Q: The target is the gamma-butyrobetaine hydroxylase-like N-terminal domain-containing protein from Planctomycetota, and the binder is a nanobody. Residues are counted straight along each chain, not by an antibody scheme.
Target sequence: MPTADPTDIFEASPSELGITWKDGHRSVYSLHHLRISCPCATCNDLRGKYGPLVINRDTIRLKGVEPTGRYALQLLWNDGHQTGIYAWEFLREICSCPECAKKGAAKS
Starting nanobody: EVQLVESGGGLVQAGGSLRLSCAASGSISSNNFMGWYRQAPGKQRVVVASIFSERLTLYSNSVKGRFTISRDNAKNTVYLQMNSLKPEDTAVYYCWLWQIGSPRYWGQGTQVTVSS

Predicted structure:
């Protein structure tokens, strides 16, 4: 399992959040990707009913980041959504970098 | 353990400026968030700003463009530069620090009062 222990968190671009991990891996997430991946119960229900979330890629931004517990972040979005709790393990799991995408595509 | 000491609060006229400081001491890792909350009379604590590094700063909409958060990692100190102050900025301002694997630590707060 890849480590889920972050060593740095940064704005990679105006629309991207970056995380470096203790094992040296570097993840870059579009804010859109983070928002459509929101793990809260409301977003899960919407995906179940209507399929992938429809979020404007060009305008979605973080309004805030709130630590929660010891191992997660609450992301506060400019669309008013704030119920998502993103555990570090979850963030590592949804990394879309080429290396992680190859592992997800192989499904092995 | 971590201790946080805020300073820089006070009384200021609307349109004025204040700079808050919060010095952290104790067992502090190199990888932490610091930030500010505020609590107006009769209200719940709300987020003001947070910083992980100069490459990641976040602001509530009510202060964006007027307040600037910064930090000095060598001193484990976070600052909040507050410009164009309004009476609705009146609150007790709380510094906080969070490091992974630990609970969030809070300062005791510093009063900011903005008179009209």
């Amino acid at each position: 399992m890849p480590t889920a222990d972050p060593t740095d968190i940064f704005e990679a671009s105006p629309s991207e959040l970056g995380i470096t991990w203790k094992d040296g891996h570097r993840s870059v997430y579009s804010l859109h990707h983070l928002r459509i991946s929101c793990p809260c119960a409301t977003c899960n229900d919407l995906r179940g009913k209507y399929g992938p979330l429809v979020i404007n890629r060009d305008t979605i931004r973080l309004k805030g980041v709130e630590p929660t517990g010891r191992y997660a972040l609450q992301l506060l979005w400019n669309d008013g959504h704030q119920t998502g709790i993103y555990a570090w393990e979850f963030l590592r799991e949804i990394c879309s970098c080429p290396e992680c995408a190859k592992k997800g595509a192989a499904k092995s | 353990e971590v201790q946080l000491v805020e300073s820089g609060g006070g009384l200021v006229q609307a349109g004025g400026s204040l700079r808050l400081s919060c010095a952290a001491s104790g067992s502090i890792s190199s990888n932490n968030f610091m930030g500010w909350y505020r609590q107006a009379p009769g209200k719940q604590r709300v987020v003001v700003a947070s910083i992980f590094s100069e490459r990641l700063t976040l602001y509530s909409n009510s202060v964006k463009g007027r307040f600037t958060i910064s930090r000095d990692n060598a001193k484990n100190t976070v600052y909040l530069q507050m410009n164009s102050l309004k009476p609705e900025d009146t609150a007790v301002y709380y510094c906080w620090l969070w490091q992974i694997g630990s609970p969030r630590y809070w300062g005791q707060g510093t009063q900011v009062t903005v008179s009209s």
How does the starting design sit?

A: Everything here, structures and binding outcomes alike, is computed, not measured. In the model, the nanobody lies across two target strands, around T7-E11 and K63-P67, and reaches W88 on a helix. Binder F33, F52, L56 and L58 cover greasy target side chains such as I9, F10 and V65. Binder R55 forms a salt bridge with target D8, and binder R104 forms one with target E66. In CDR3, binder W98 sits among target P67, R70, L73 and W88, while G101 pairs with target R70 backbone to backbone.

Q: Take N31F/E54S/S102G. N31 rests on target T7, E54 has no lasting contact, and S102 only grazes target G69 and R70. For my report I need a short answer: what is the expected effect on binding?

A: Expected to enhance it, by a large margin, so this design becomes the incumbent, the best so far. F31 now spans target P6, T7, D8, I9 and W88, and S54 hydrogen-bonds to target D8. G102 touches no more than S102 did. R55 loses its contacts with target D8, F10 and E11, so the gain comes despite a lost salt bridge. The broad aromatic contact of F31 is a plausible contributor, but the three mutations are not separated.

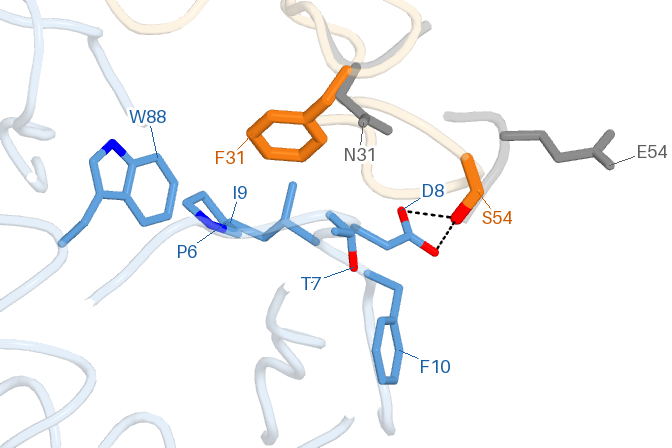
N31F and E54S near target P6, T7, D8, I9, F10 and W88, with old side chains gray, new ones orange and target residues blue. Throughout, dashed lines are the polar contacts of just the one model drawn; the text follows the consensus of the predictions, so the two can differ.

Q: Next, S53I/S54H/G101Q on that incumbent. S53 touches nothing lasting, S54 bonds to target D8, and G101 holds the backbone pairing with target R70. What's this likely to do to binding?

A: Likely diminish it, and severely, according to the predictions. The incumbent stays. The model gives no reliable placement for this design, so new contacts can't be read. Replacing the small G101 with a bulkier residue may disturb the pairing with R70, though the other two mutations could share the blame.

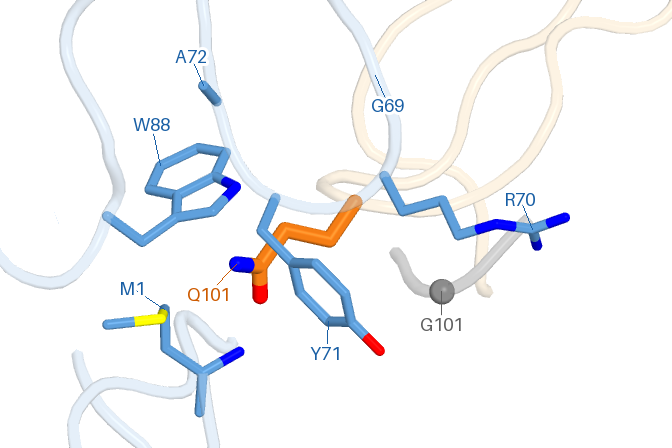
G101Q laid onto the earlier design's pose, with target M1, G69, R70, Y71, A72 and W88.

Q: S50Y/G101E, then. S50 lies at the edge of target V65, and G101 has the same R70 pairing. Indicate whether the pair raises, lowers or preserves binding to the target.

A: It is predicted to lower it, again by a lot, and the incumbent is unchanged. The bound arrangement is too uncertain to interpret. Both mutations add bulk where a small residue sat, which may be hard to fit, but neither is tested alone.

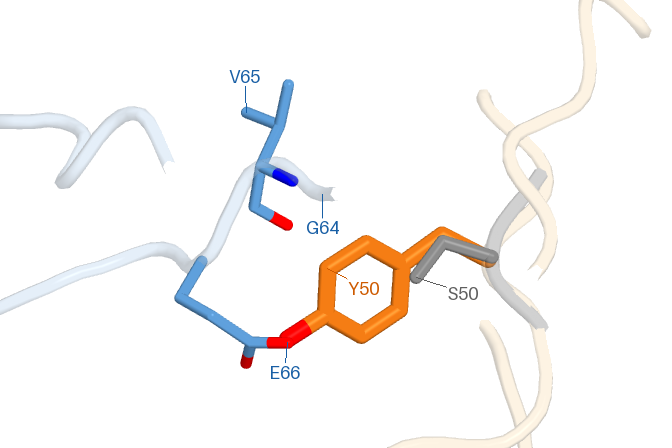
S50Y laid onto the earlier design's pose, with target G64, V65 and E66.

Q: Following L58F/I100D, how does the binder compare with the incumbent? L58 covers target G64 and V65; I100 sits against target P6, Y71 and W88.

A: It is predicted to bind better, and it becomes the incumbent. F58 keeps the old contacts and adds target L62. D100 still meets target Y71 and hydrogen-bonds to W88, but it loses P6 and places its negative charge near that of target D5. The larger aromatic surface at 58 probably helps; how much D100 contributes is unclear.

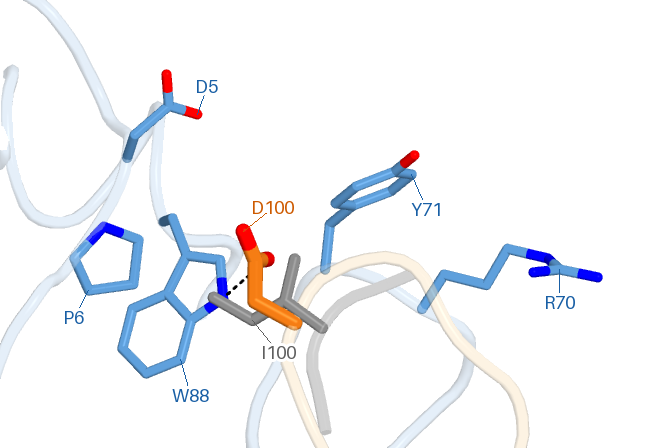
I100D beside target D5, P6, R70, Y71 and W88.

Q: Now F31Y/F58Y/D100E. F31 spans target P6 to I9 and W88, F58 covers L62, G64 and V65, and D100 has the contacts just described. What is the expected effect on binding?

A: Expected to diminish it strongly, so the incumbent holds. No trustworthy pose emerges. The two tyrosines add polar hydroxyls to largely greasy contacts, which may cost something, but these results can't divide the loss among three mutations.

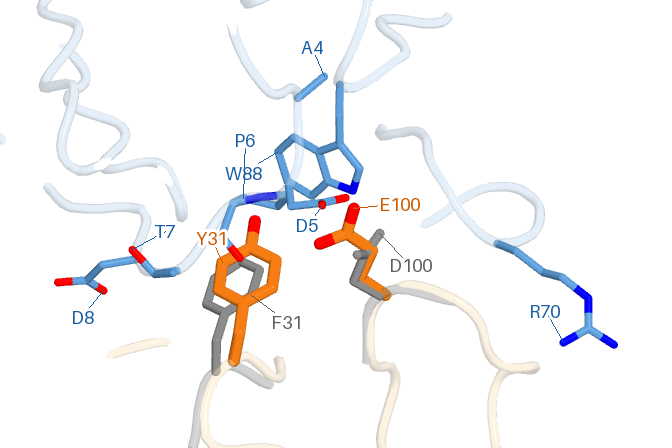
F31Y and D100E laid onto the earlier design's pose, with target A4, D5, P6, T7, D8, R70 and W88.

Q: What's F31L/S50N/G102L likely to do? F31 has its five target neighbors, S50 is at the edge of V65, and G102 skims G69 and R70.

A: Likely diminish binding, with a large predicted drop; the incumbent stays. L31 keeps target P6, T7 and D8 but loses I9 and W88. N50 gains hydrogen bonds to the V65 backbone and to E66, and L102 adds nothing. Elsewhere, L56 loses E11, W98 loses L73 and D100 loses Y71. The new polar bonds apparently don't repay the lost packing.

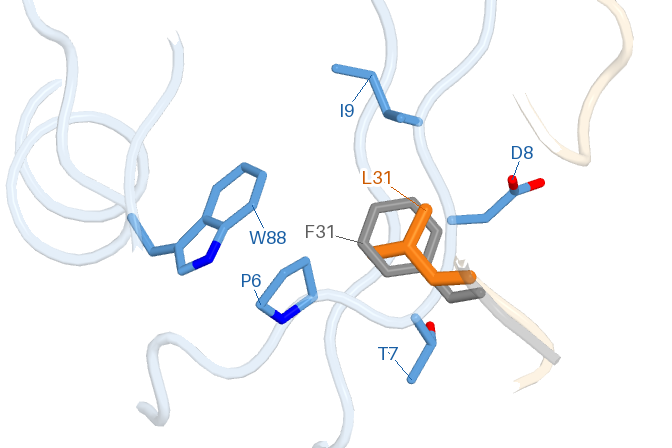
F31L near target P6, T7, D8, I9 and W88.

Q: Indicate whether F31G/S54D raises, lowers or preserves binding. F31 has the same broad contact, and S54 now bonds to the I9 backbone and rests on F10.

A: It is predicted to preserve it, roughly, so the incumbent is kept. Neither G31 nor D54 makes a lasting contact, and the nanobody settles in a different pose. The listed contacts don't explain why so little is lost.

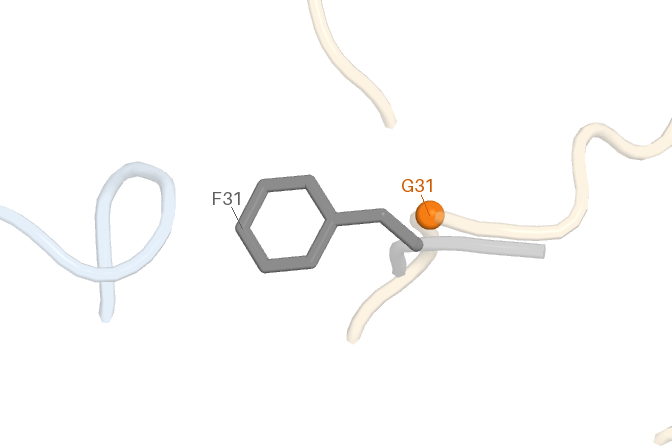
F31G, with the old binder laid onto the new pose; no target residue is close enough to be drawn.

Q: Following F31G/F33L/S54N, how does the binder compare with the incumbent? F33 lies against target V65 and P67; F31 and S54 are as before.

A: It is predicted to bind far worse, and the incumbent remains. The model can't place it dependably. Less aromatic surface at both 31 and 33 is a reasonable suspect, with N54 a possible contributor.

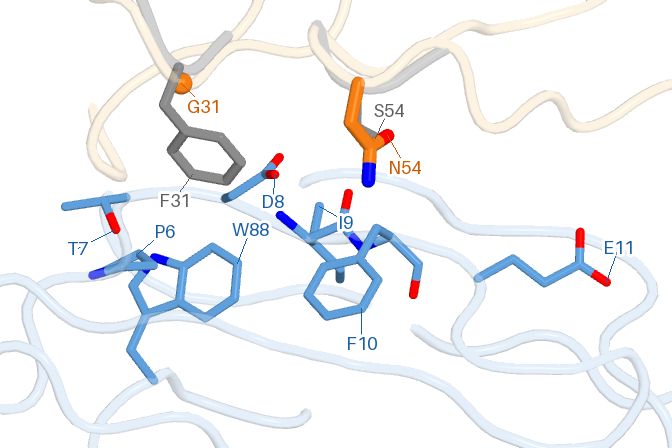
F31G and S54N laid onto the earlier design's pose, with target P6, T7, D8, I9, F10, E11 and W88.

Q: And F31G/F33Q, which changes those same two phenylalanines but leaves S54 alone? What is the expected effect on binding?

A: Expected to diminish it greatly; nothing is carried forward. Again the pose is unreliable. Q33 would put a polar side chain where F33 met V65 and P67, a likely poor exchange, although F31G is present too.

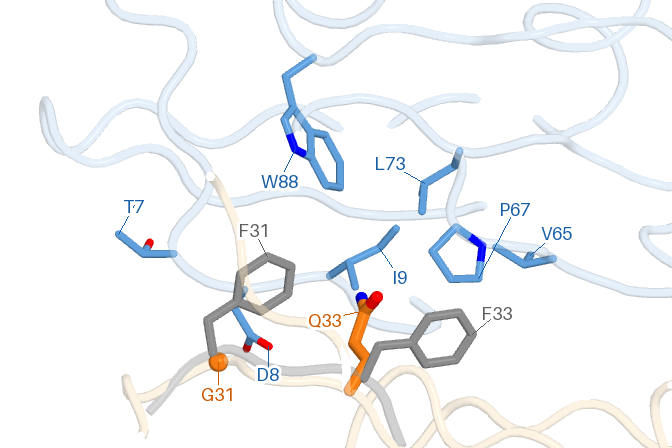
F31G and F33Q laid onto the earlier design's pose, with target T7, D8, I9, V65, P67, L73 and W88.

Q: What's F33Y/D100F likely to do? F33 touches V65 and P67, while D100 sits near D5, Y71 and W88.

A: Likely enhance binding, the predictions say, and this design becomes the incumbent. Y33 keeps both contacts and adds a hydrogen bond to the V65 backbone. F100 covers target D5, P6, Y71 and W88, with no negative charge facing D5. L56 loses E11. Both replacements look favorable, but their shares are unknown.

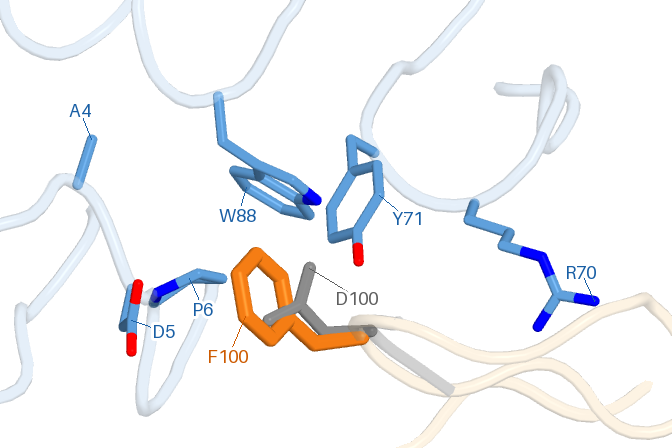
D100F among target A4, D5, P6, R70, Y71 and W88.

Q: On that incumbent, F31Y/S50R/S54A. F31 spans P6 to I9 and W88, S50 is beside V65, and S54 bonds to the I9 backbone and touches F10. Does it raise, lower or preserve binding?

A: It is predicted to lower it, heavily, leaving the incumbent in place. No dependable pose is available. A54 can't make the side-chain hydrogen bond to I9, and R50 adds bulk and charge, so several causes are possible.

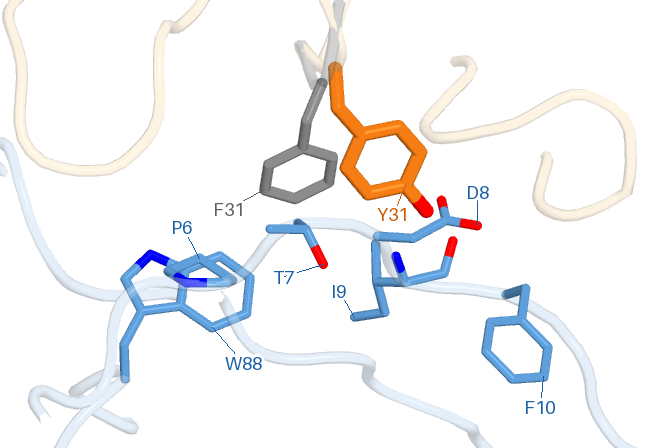
F31Y laid onto the earlier design's pose, with target P6, T7, D8, I9, F10 and W88.

Q: Following F31G/F100I/G102S, how does the binder compare with the incumbent? F100 covers D5, P6, Y71 and W88, and G102 only skims G69 and R70.

A: It is predicted to bind far worse, so the incumbent stands. G31 reaches nothing lasting. I100 shifts to P6, D8, I9 and W88, losing D5 and Y71; S102 is no closer than G102, and F58 gains K63. I100 partly covers ground left by F31, but probably can't replace two aromatic rings.

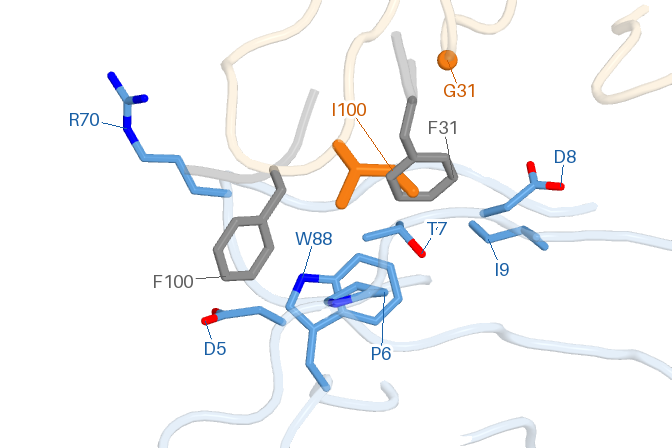
F100I and F31G near target D5, P6, T7, D8, I9, R70 and W88.

Q: F31L/F100W keeps an aromatic at 100 and a greasy residue at 31. The old pair covers P6 to I9, D5, Y71 and W88. What is the expected effect?

A: Expected to diminish binding by a large margin, with no change of incumbent. W100 keeps all four of F100's target neighbors, but L31 loses I9 and W88, and W96 loses P67. The smaller contact at 31 may matter, though W100's extra bulk can't be excluded.

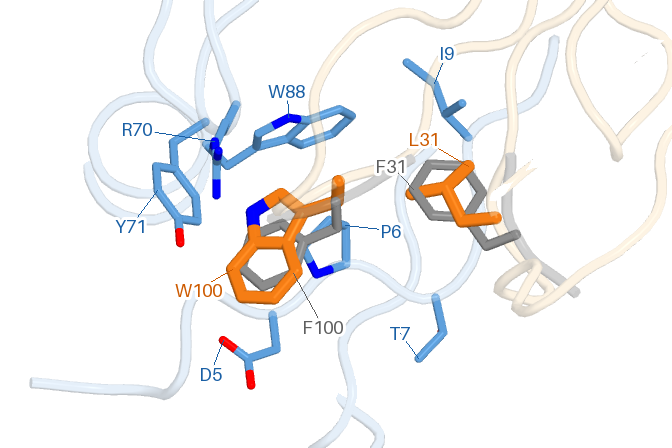
F100W and F31L near target D5, P6, T7, I9, R70, Y71 and W88.

Q: What's S54T/G101H likely to do? S54 bonds to the I9 backbone and touches F10; G101 pairs with R70.

A: Likely diminish binding, a plain predicted loss, so the incumbent stays. T54 keeps the old contacts and adds I9. H101 meets D5 and Y71 but gives up the R70 pairing. F31 loses P6, I9 and W88, while F58 gains K63 and F100 gains I9 and a backbone bond to W88. Losing the pairing and much of F31's contact probably outweighs those gains.

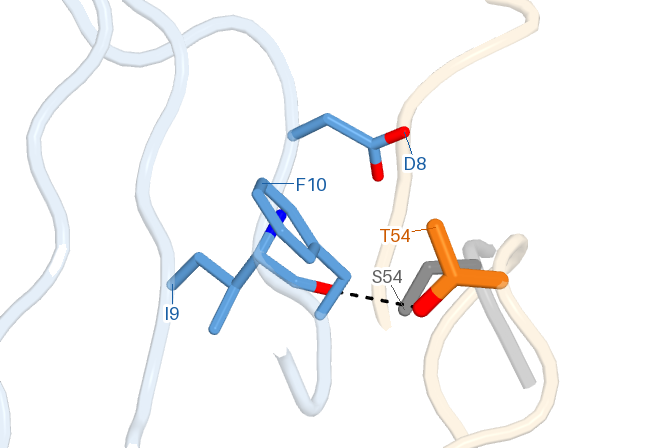
S54T near target D8, I9 and F10.

Q: Indicate whether S54A/L56D raises, lowers or preserves binding. S54 is as before, and L56 lies on target F10.

A: It is predicted to lower it drastically; the incumbent is retained. The pose can't be trusted. A charged D56 is a poor match for greasy F10, and A54 loses the hydroxyl that bonded to I9. Either could contribute.

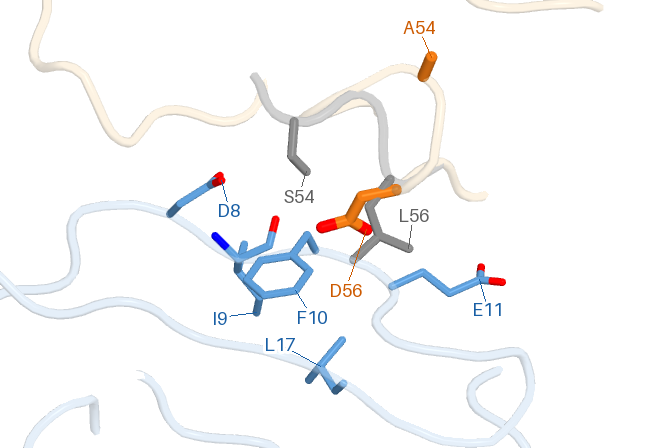
L56D and S54A laid onto the earlier design's pose, with target D8, I9, F10, E11 and L17.

Q: Following F31L/G101W, how does the binder compare with the incumbent? F31 spans P6 to I9 and W88, and G101 pairs with R70.

A: It is predicted to bind far worse, and the incumbent is unchanged. No reliable contacts can be listed. The large W101 may not fit where glycine pairs with R70, and L31 offers less surface than F31; the two effects aren't separated.

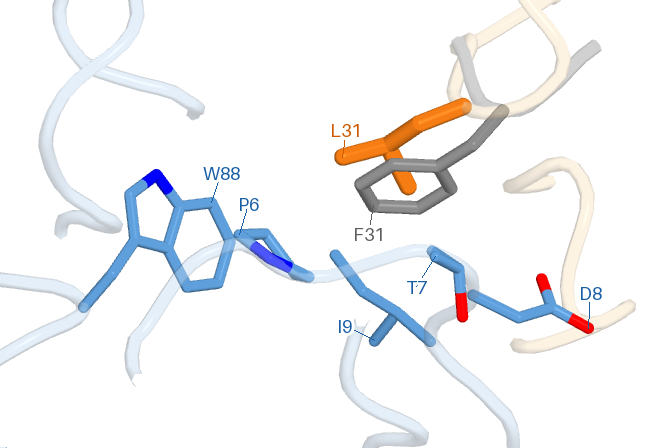
F31L near target P6, T7, D8, I9 and W88.

Q: Which design is best overall?

A: The F33Y/D100F design, which also carries N31F, E54S, S102G and L58F. It is predicted to bind far better than the starting design.
Final sequence: EVQLVESGGGLVQAGGSLRLSCAASGSISSFNYMGWYRQAPGKQRVVVASIFSSRLTFYSNSVKGRFTISRDNAKNTVYLQMNSLKPEDTAVYYCWLWQFGGPRYWGQGTQVTVSS

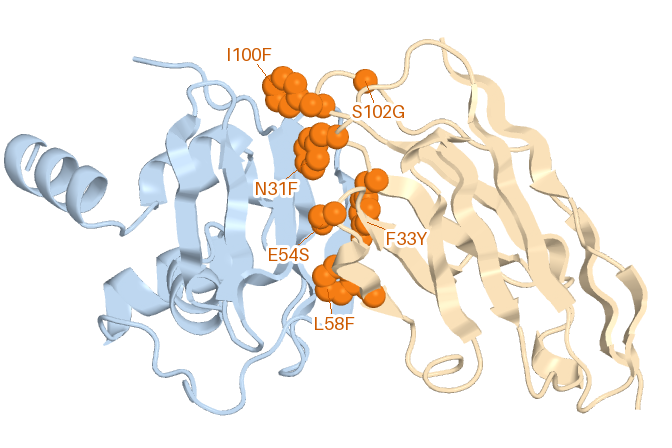
The whole final complex, with the target pale blue, the binder pale orange, and the side chains that differ from the start shown as orange spheres.

Q: What does this target want from a binder?

A: The predictions favor aromatic side chains at 31, 33, 58 and 100, set against the target's greasy patches: F31 over P6-I9 and W88, Y33 and F58 around V65, and F100 by P6, Y71 and W88. Leucine or tyrosine at 31 appears only in losing designs, always with other mutations. Glycine there holds level once, in a different pose, so F31 isn't strictly essential.

At 33, the hydroxyl of tyrosine finds a backbone partner, while leucine and glutamine appear only in losing designs. At 100, phenylalanine looks safest; isoleucine, tryptophan and glutamate all come with losses, and aspartate was part of an improvement before phenylalanine replaced it.

Keep G101: glutamine, glutamate, histidine and tryptophan all accompany losses, plausibly by disturbing the R70 pairing. Keep 50 small, since tyrosine, asparagine and arginine fare badly in combination. Serine suits 54, where its side chain can bond to the I9 backbone, and a greasy residue suits 56 against F10; avoid a charge there. W96, W98 and R104 were never changed, but their contacts with P67, W88 and E66 make them sensible to keep. Most mutations came in groups, so these are leanings, not proofs.